Side-chain swaps in a nanobody against a gastropod nuclear receptor domain

The target is a nuclear receptor domain-containing protein from a gastropod, and the sequence used may be just one domain of it. The site is a mostly helical surface where nonpolar side chains lie among charged ones.

Target sequence: MPVGAIPFPFGDCRICNDKATGVHYGVATCEGCKGFFRRSIPKGEKYKCFFGGQCVISPQNRNRCKACRFKKCLDTGMAIDGMIFQILHSKSC

The binder is a nanobody, a single antibody domain with three binding loops, CDR1 to CDR3.

Starting nanobody sequence: EVQLVESGGGLVQTGDSLRLSCAASGSTHFIIMEAWFRQAPGKQRELVARVNFFGHEYYADFAKVRFTISRDTAKQTVYLQMSSLRPEDTAVYYCAVMDGSTLYWGQGTQVTVSS

In silico complex, binder last:
Amino acid sequence: MPVGAIPFPFGDCRICNDKATGVHYGVATCEGCKGFFRRSIPKGEKYKCFFGGQCVISPQNRNRCKACRFKKCLDTGMAIDGMIFQILHSKSC
Amino acid sequence: EVQLVESGGGLVQTGDSLRLSCAASGSTHFIIMEAWFRQAPGKQRELVARVNFFGHEYYADFAKVRFTISRDTAKQTVYLQMSSLRPEDTAVYYCAVMDGSTLYWGQGTQVTVSS
């Protein structure tokens, strides 16, 4: 790895295997899964899978099943690092 | 608004077991995750275990063998069963609940493990 260069540091989106653009909600994700997770927090309870609940999420089909995509976001740990971030930046002890 | 009350902490000896409880009260909208964290003196608060809306459990490496998270939906209570306790488990244990995008914390319960 060259000295002084930022490596391609994020690898694949842990949700859909597209290229990750950064760490979002504590998990390396693409911009699509970042936005999807944020939009899904208020309404993901209502998502239903019509394909048996075990859809494989890929870059080409990630929009096919919102329920399985959201489940993978939560199972991978999106949101938990938001909790850790709040702890690290809390000023009261 | 959600209120969380932890209980079950105390002073125990190395090798003992202890079960922590976190009772939730108030109005909930969409609980996406329930978790236990701990904070030892001079250290940052760290995740112990979590369970998400779909029932998937995750444990920190130090907890994988010795601790179990569980929940009783009817009682709105989440538990942390701790076994084979060690002095390094001494900490204040906090439960946390994410309801929608709002994060709620309990006041914490002290667990002290003597050698």
């Amino acid at each position: 790895m060259p000295v002084g260069a930022i490596p391609f540091p994020f690898g694949d989106c842990r949700i859909c295997n597209d290229k990750a653009t950064g760490v979002h909600y504590g998990v390396a994700t693409c911009e699509g899964c970042k936005g999807f997770f944020r939009r899904s927090i208020p309404k993901g309870e209502k998502y239903k899978c019509f394909f048996g609940g075990q859809c494989v999420i890929s870059p080409q089909n990630r929009n096919r099943c919102k329920a399985c995509r959201f489940k993978k976001c939560l199972d991978t740990g999106m949101a938990i690092d938001g909790m850790i971030f709040q702890i690290l930046h809390s000023k009261s002890c | 608004e959600v209120q969380l009350v932890e209980s079950g902490g105390g002073l125990v000896q190395t090798g003992d077991s202890l079960r922590l409880s976190c009772a939730a009260s108030g109005s909930t909208h969409f609980i996406i995750m329930e978790a236990w964290f701990r904070q030892a003196p001079g250290k940052q608060r760290e995740l112990v275990a979590r369970v998400n809306f779909f029932g998937h459990e995750y444990y920190a490496d130090f907890a994988k063998v010795r601790f179990t998270i569980s929940r009783d939906t009817a009682k709105q209570t989440v538990y942390l069963q701790m076994s084979s306790l060690r002095p390094e488990d001494t900490a204040v244990y906090y439960c946390a609940v994410m309801d929608g995008s709002t994060l709620y914390w309990g006041q914490g319960t002290q667990v002290t493990v003597s050698s």

Residues are numbered sequentially along each chain, not by an antibody scheme. All structures and binding changes here are computed predictions, not laboratory observations. Each trial modifies the best design so far, called the parent sequence.

1. There is reason to expect that Ile32 to Gly in CDR1, with Asn52 to Gln in CDR2, makes binding much weaker. Both original residues rest against target Leu74, and Asn52 also hydrogen-bonds to target Asp75. Glycine removes a nonpolar side chain and glutamine lengthens a polar one, but the variant has no reliable pose to show which matters.

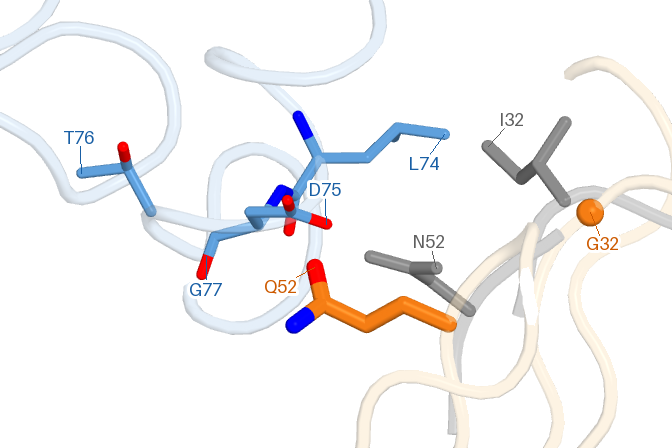
Ile32 to Gly and Asn52 to Gln, overlaid on the parent's pose near target Leu74 and Asp75, with old side chains gray, new ones orange and target residues blue. Each close-up shows one of several predicted models, with close polar atoms joined by dashes; the description keeps to bonds found in a majority of the models.

2. The Ser101 to Leu variant, altered in CDR3, is predicted to engage the target more strongly than the parent sequence. Serine only grazes target Ile41, whereas leucine packs against it, probably burying more nonpolar surface. Elsewhere, binder Leu47 gains contact with target Ile84, and binder Phe30 loses Ile41. This variant becomes the parent sequence.

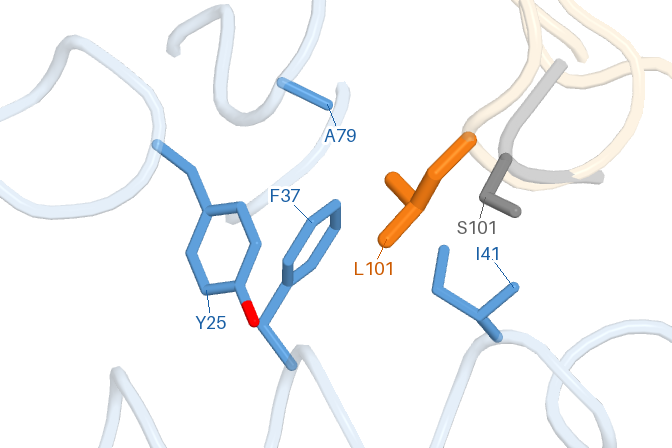
Ser101 to Leu, with target Tyr25, Phe37, Ile41 and Ala79.

3. With Asn52 to Gln and Phe54 to His, both in CDR2, computed binding comes out far weaker. Glutamine keeps the hydrogen bonds to target Asp75 and the Leu74 backbone, but packs against Ile80 instead of Leu74. Phe54 lies against target Phe70, Lys71 and Leu74, while the more polar histidine retains only Lys71. Two framework contacts with target Ile84 also disappear. Lost nonpolar packing is a plausible cause, though neither swap is isolated.

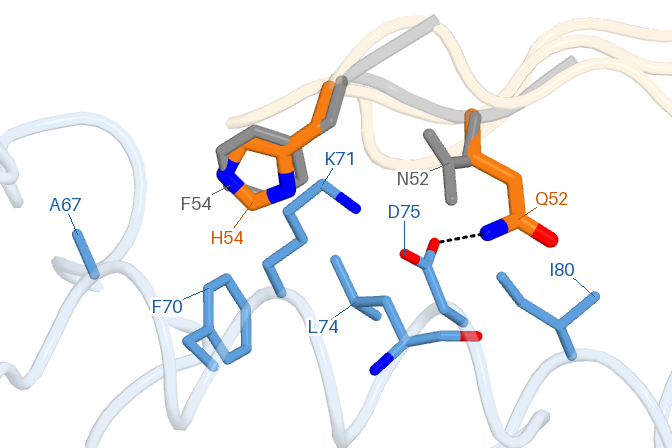
Asn52 to Gln and Phe54 to His, with target Phe70, Lys71, Leu74, Asp75 and Ile80.

4. The variant with Ile32 to Leu and Leu101 to Arg shows poorer predicted binding. Leu32 keeps target Leu74 and adds Ile41, and Arg101 still meets Ile41, so the contacts do not explain the decline. A charge beside this nonpolar residue may be costly, as may the altered branching at position 32.

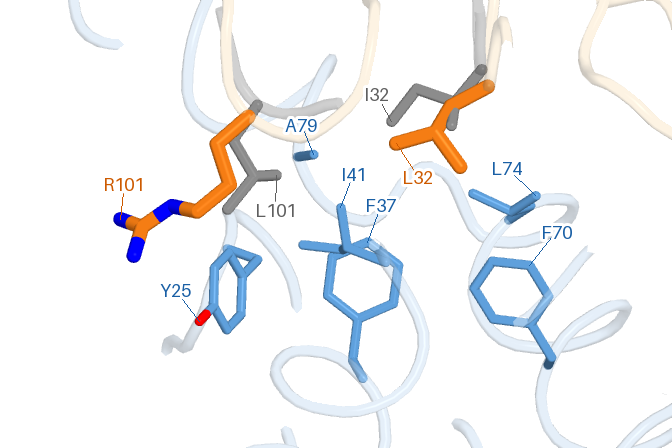
Ile32 to Leu and Leu101 to Arg, with target Phe37, Ile41 and Leu74.

5. At first look, Gly100 to Ser in CDR3 seems to hurt modelled binding. Both residues merely brush target Ile41, leaving no clear explanation. Serine may restrict the loop without reaching far enough to gain anything.

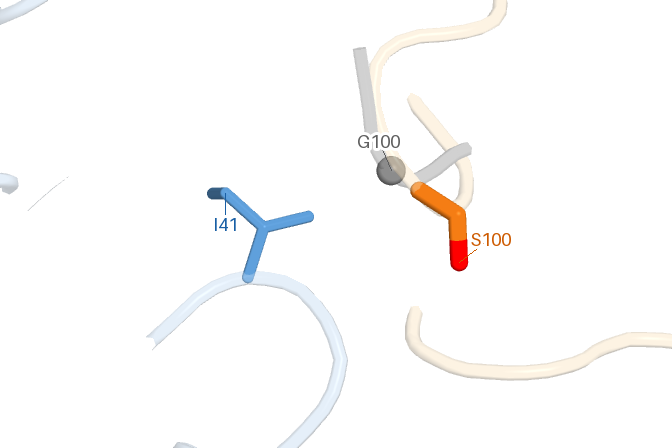
Gly100 to Ser, with target Ile41.

6. Following Phe53 to Leu in CDR2, the target is expected to be bound far less well. Leucine keeps the contact with target Glu45 and adds Leu74, while binder Phe30 regains Ile41. The extra contacts do not account for the loss, but perhaps a flat ring fits along the glutamate better than a branched chain.

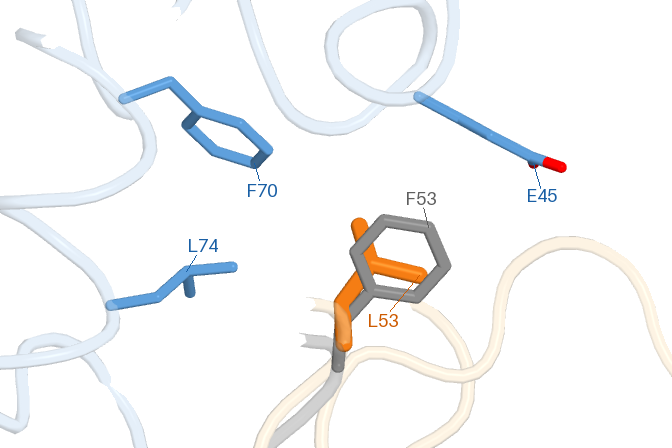
Phe53 to Leu, with target Glu45, Phe70 and Leu74.

7. There is reason to expect that Tyr58 to Arg in CDR2, with Gly100 to Arg, strengthens binding. Tyr58 has no lasting contact, whereas Arg58 hydrogen-bonds to the backbone of target Asp75. Arg100 goes beyond glycine's light touch to pack against target Ile41 and Pro42. Binder Leu103 also gains target Ile87, while binder Phe37 loses Ile84. Arginine's reach may help at both positions, though the credit cannot be divided. Both swaps join Leu101 in the parent sequence.

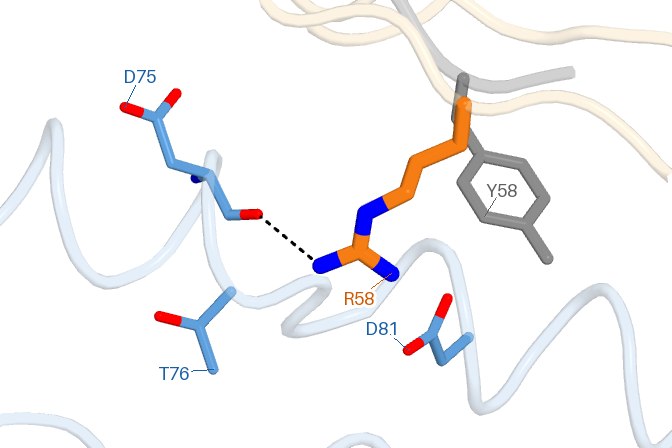
Tyr58 to Arg, with target Asp75, Thr76 and Asp81.

8. The variant with Phe54 to Asp and Leu101 to Met is predicted to engage the target much less strongly. No dependable pose emerges. Aspartate puts a small charged group where a ring covered target Phe70, Lys71 and Leu74, and methionine changes the shape facing Ile41. Either could be responsible.

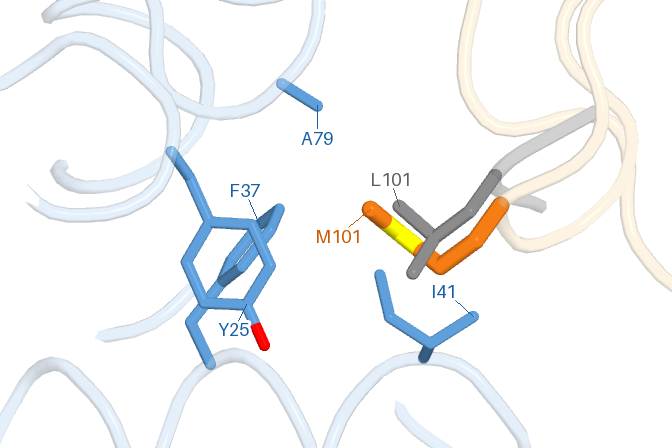
Leu101 to Met, with target Tyr25, Phe37, Ile41 and Ala79.

9. With Arg100 to Trp, computed binding comes out far weaker than for the parent sequence. Arginine lies against target Ile41 and Pro42, but the tryptophan variant cannot be placed with confidence. A broad, rigid ring may not fit where a slender, flexible chain does.

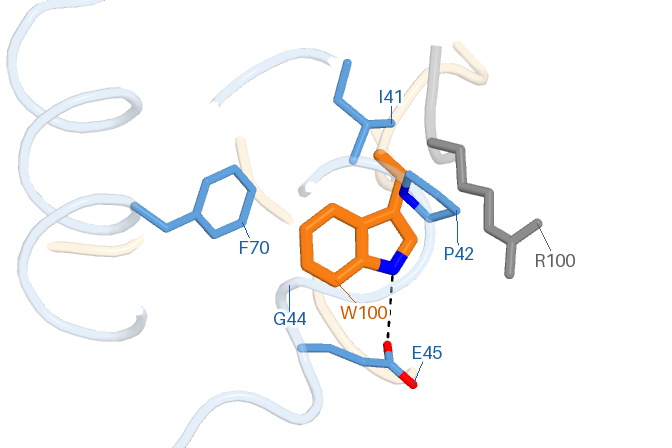
Arg100 to Trp, with target Ile41, Pro42, Gly44 and Glu45.

10. The variant with Phe30 to Leu in CDR1 and Asn52 to Trp shows much poorer predicted binding. Its pose is uncertain. In the parent sequence, Phe30 covers target Gly44, Glu45 and Phe70, and Asn52 hydrogen-bonds to Leu74 and Asp75. Leucine gives up the ring, and tryptophan is probably too bulky to reproduce those bonds, but their effects cannot be separated.

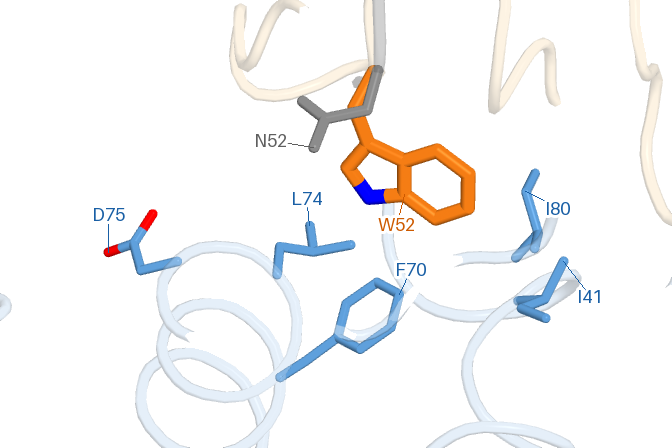
Asn52 to Trp, with target Phe70, Leu74, Asp75 and Ile80.

11. Phe53 to Leu, now alongside the two new arginines, seems to hurt modelled binding badly. Leucine trades target Glu45 for Leu74, and binder Arg100 loses Pro42, although binder Phe30 and Phe37 gain target Ile41 and Ile84 respectively. Since this swap also fares badly in trial 6, where the Glu45 contact survives, the ring itself appears to matter.

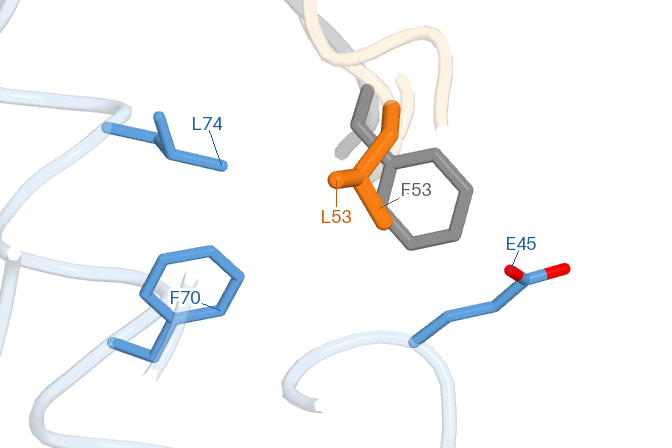
Phe53 to Leu in the arginine-bearing design, with target Glu45, Phe70 and Leu74.

12. Following Phe30 to Asn and Arg58 to Ser, the target is expected to be bound far less well. Asn30 leaves target Gly44, Glu45 and Phe70 to hydrogen-bond with the backbone of Ile41 and Pro42. It also packs on Pro42, which binder Arg100 loses. Ser58 no longer reaches the target's Asp75 backbone. The new bonds, including one from binder Gln44 to target Leu88, apparently cannot offset the combined losses.

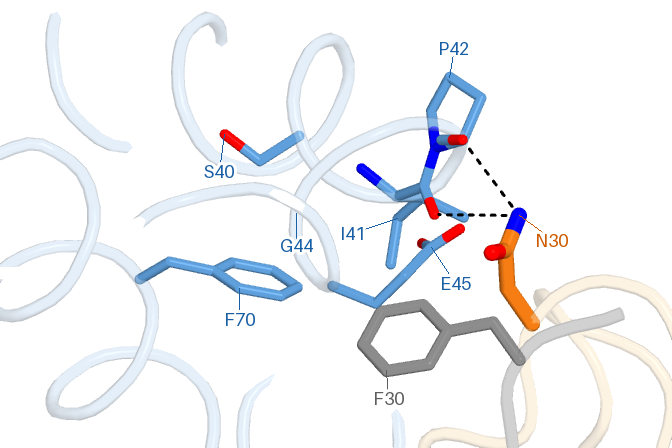
Phe30 to Asn, with target Ile41, Pro42, Gly44, Glu45 and Phe70.

13. There is reason to expect that Phe30 to Asn, with Leu103 to Ser in CDR3, makes binding much weaker. No trustworthy pose results. Small polar residues replace both the ring against target Gly44, Glu45 and Phe70 and the leucine against Met83 and Ile87, plausibly weakening two separate patches at once.

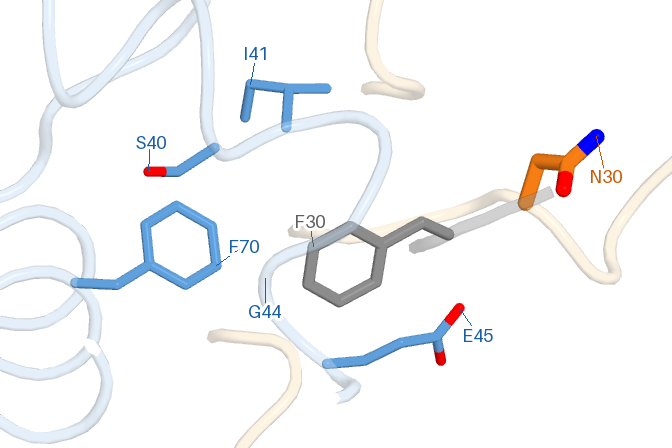
Phe30 to Asn, with target Ser40, Ile41, Gly44, Glu45 and Phe70.

14. The Leu101 to Ile variant is predicted to engage the target far less strongly. Leucine packs against target Ile41, while the isoleucine variant has no convincing pose. The two are similar in size and hydrophobicity, so shape is the likely issue: isoleucine branches closer to the backbone.

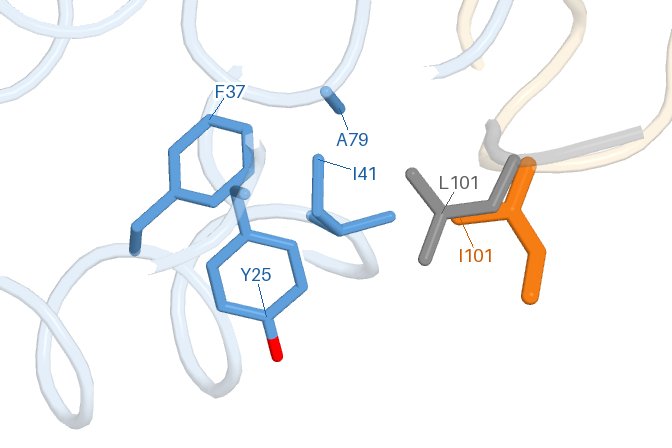
Leu101 to Ile, with target Tyr25, Phe37, Ile41 and Ala79.

15. With Phe30 to Ser, computed binding comes out far weaker. Serine hydrogen-bonds to the backbone of target Ile41 but gives up Gly44, Glu45 and Phe70, and binder Leu103 loses target Ile87. This lone swap suggests that a hydrogen bond is a poor substitute for the ring's broad packing.

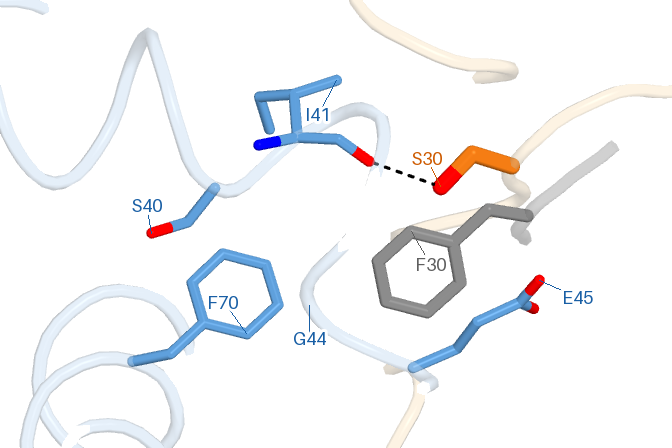
Phe30 to Ser, with target Ile41, Gly44, Glu45 and Phe70.

16. The Ile32 to Gln variant shows much poorer predicted binding. Glutamine keeps target Leu74 and adds Ile41, and binder Leu101 gains target Phe37. However, binder Phe30 loses target Gly44, and binder Leu103 loses Ile87. An amide between nonpolar residues may be unfavorable, and the longer chain may disturb its neighbors.

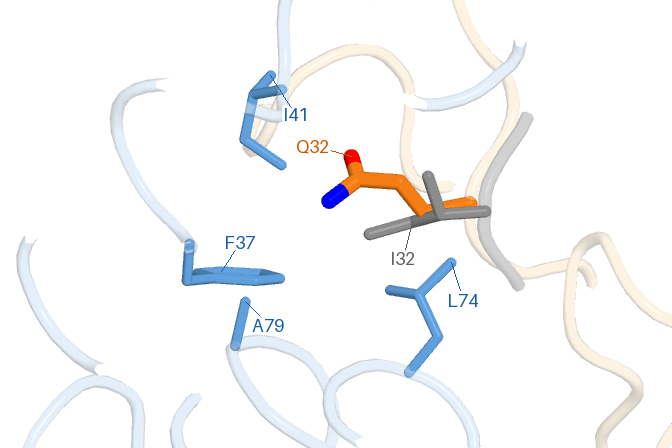
Ile32 to Gln, with target Phe37, Ile41, Leu74 and Ala79.

17. Ile32 to Tyr, with Arg58 to Met, seems to hurt modelled binding severely. Tyrosine keeps target Leu74, adds Ile41 and hydrogen-bonds to the Ile80 backbone. Methionine loses the bond to target Asp75 and only skims Gly77. The pose shifts: binder Met33 and Arg50 lose target Ile80, and Arg50 exchanges its salt bridge with Asp81 for a backbone bond to Gly77. The larger ring may displace the nanobody, though the loss of Arg58 could also contribute.

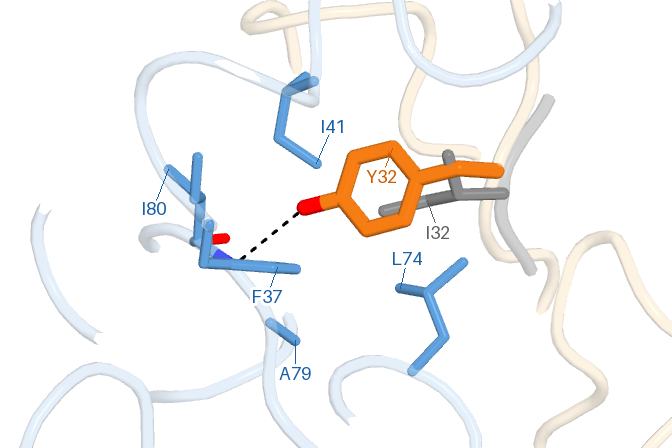
Ile32 to Tyr, with target Ile41, Leu74, Ala79 and Ile80.

The best design overall comes from trial 7 and carries Tyr58 to Arg, Gly100 to Arg and Ser101 to Leu. It is predicted to bind far better than the starting nanobody, with moderate confidence in the modelled interface.

Final sequence: EVQLVESGGGLVQTGDSLRLSCAASGSTHFIIMEAWFRQAPGKQRELVARVNFFGHERYADFAKVRFTISRDTAKQTVYLQMSSLRPEDTAVYYCAVMDRLTLYWGQGTQVTVSS

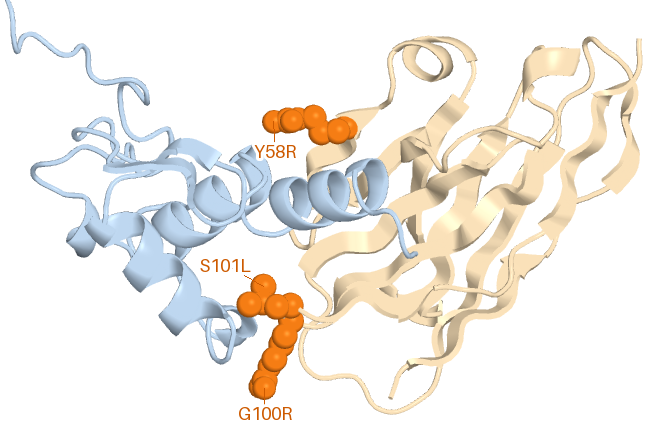
The whole final complex, with the target pale blue, the binder pale orange and the side chains that differ from the start as orange spheres.

Against this target, the predictions favor closely fitting nonpolar side chains supported by a few polar bonds. They favor phenylalanine at binder position 30, over target Gly44, Glu45 and Phe70, and at 53, against Glu45. Isoleucine suits position 32, beside target Leu74, and leucine suits 101, beside Ile41. On the evidence of paired swaps, they also favor Phe54 against target Phe70, Lys71 and Leu74, Asn52 and Arg58 for hydrogen bonds around Asp75, and Leu103 against Met83 and Ile87. Arginine is preferred at 100, along target Ile41 and Pro42. Binder Arg50's salt bridge to target Asp81 and the framework packing on Ile84 and Ile87 complete the modelled interface, though those residues are never swapped.

The predictions argue against small polar residues at binder position 30, glutamine at 32, leucine at 53, serine or tryptophan at 100, and isoleucine at 101. Neither a chemically similar replacement nor an added contact guarantees better predicted binding, and side-chain shape appears to count as much as hydrophobicity.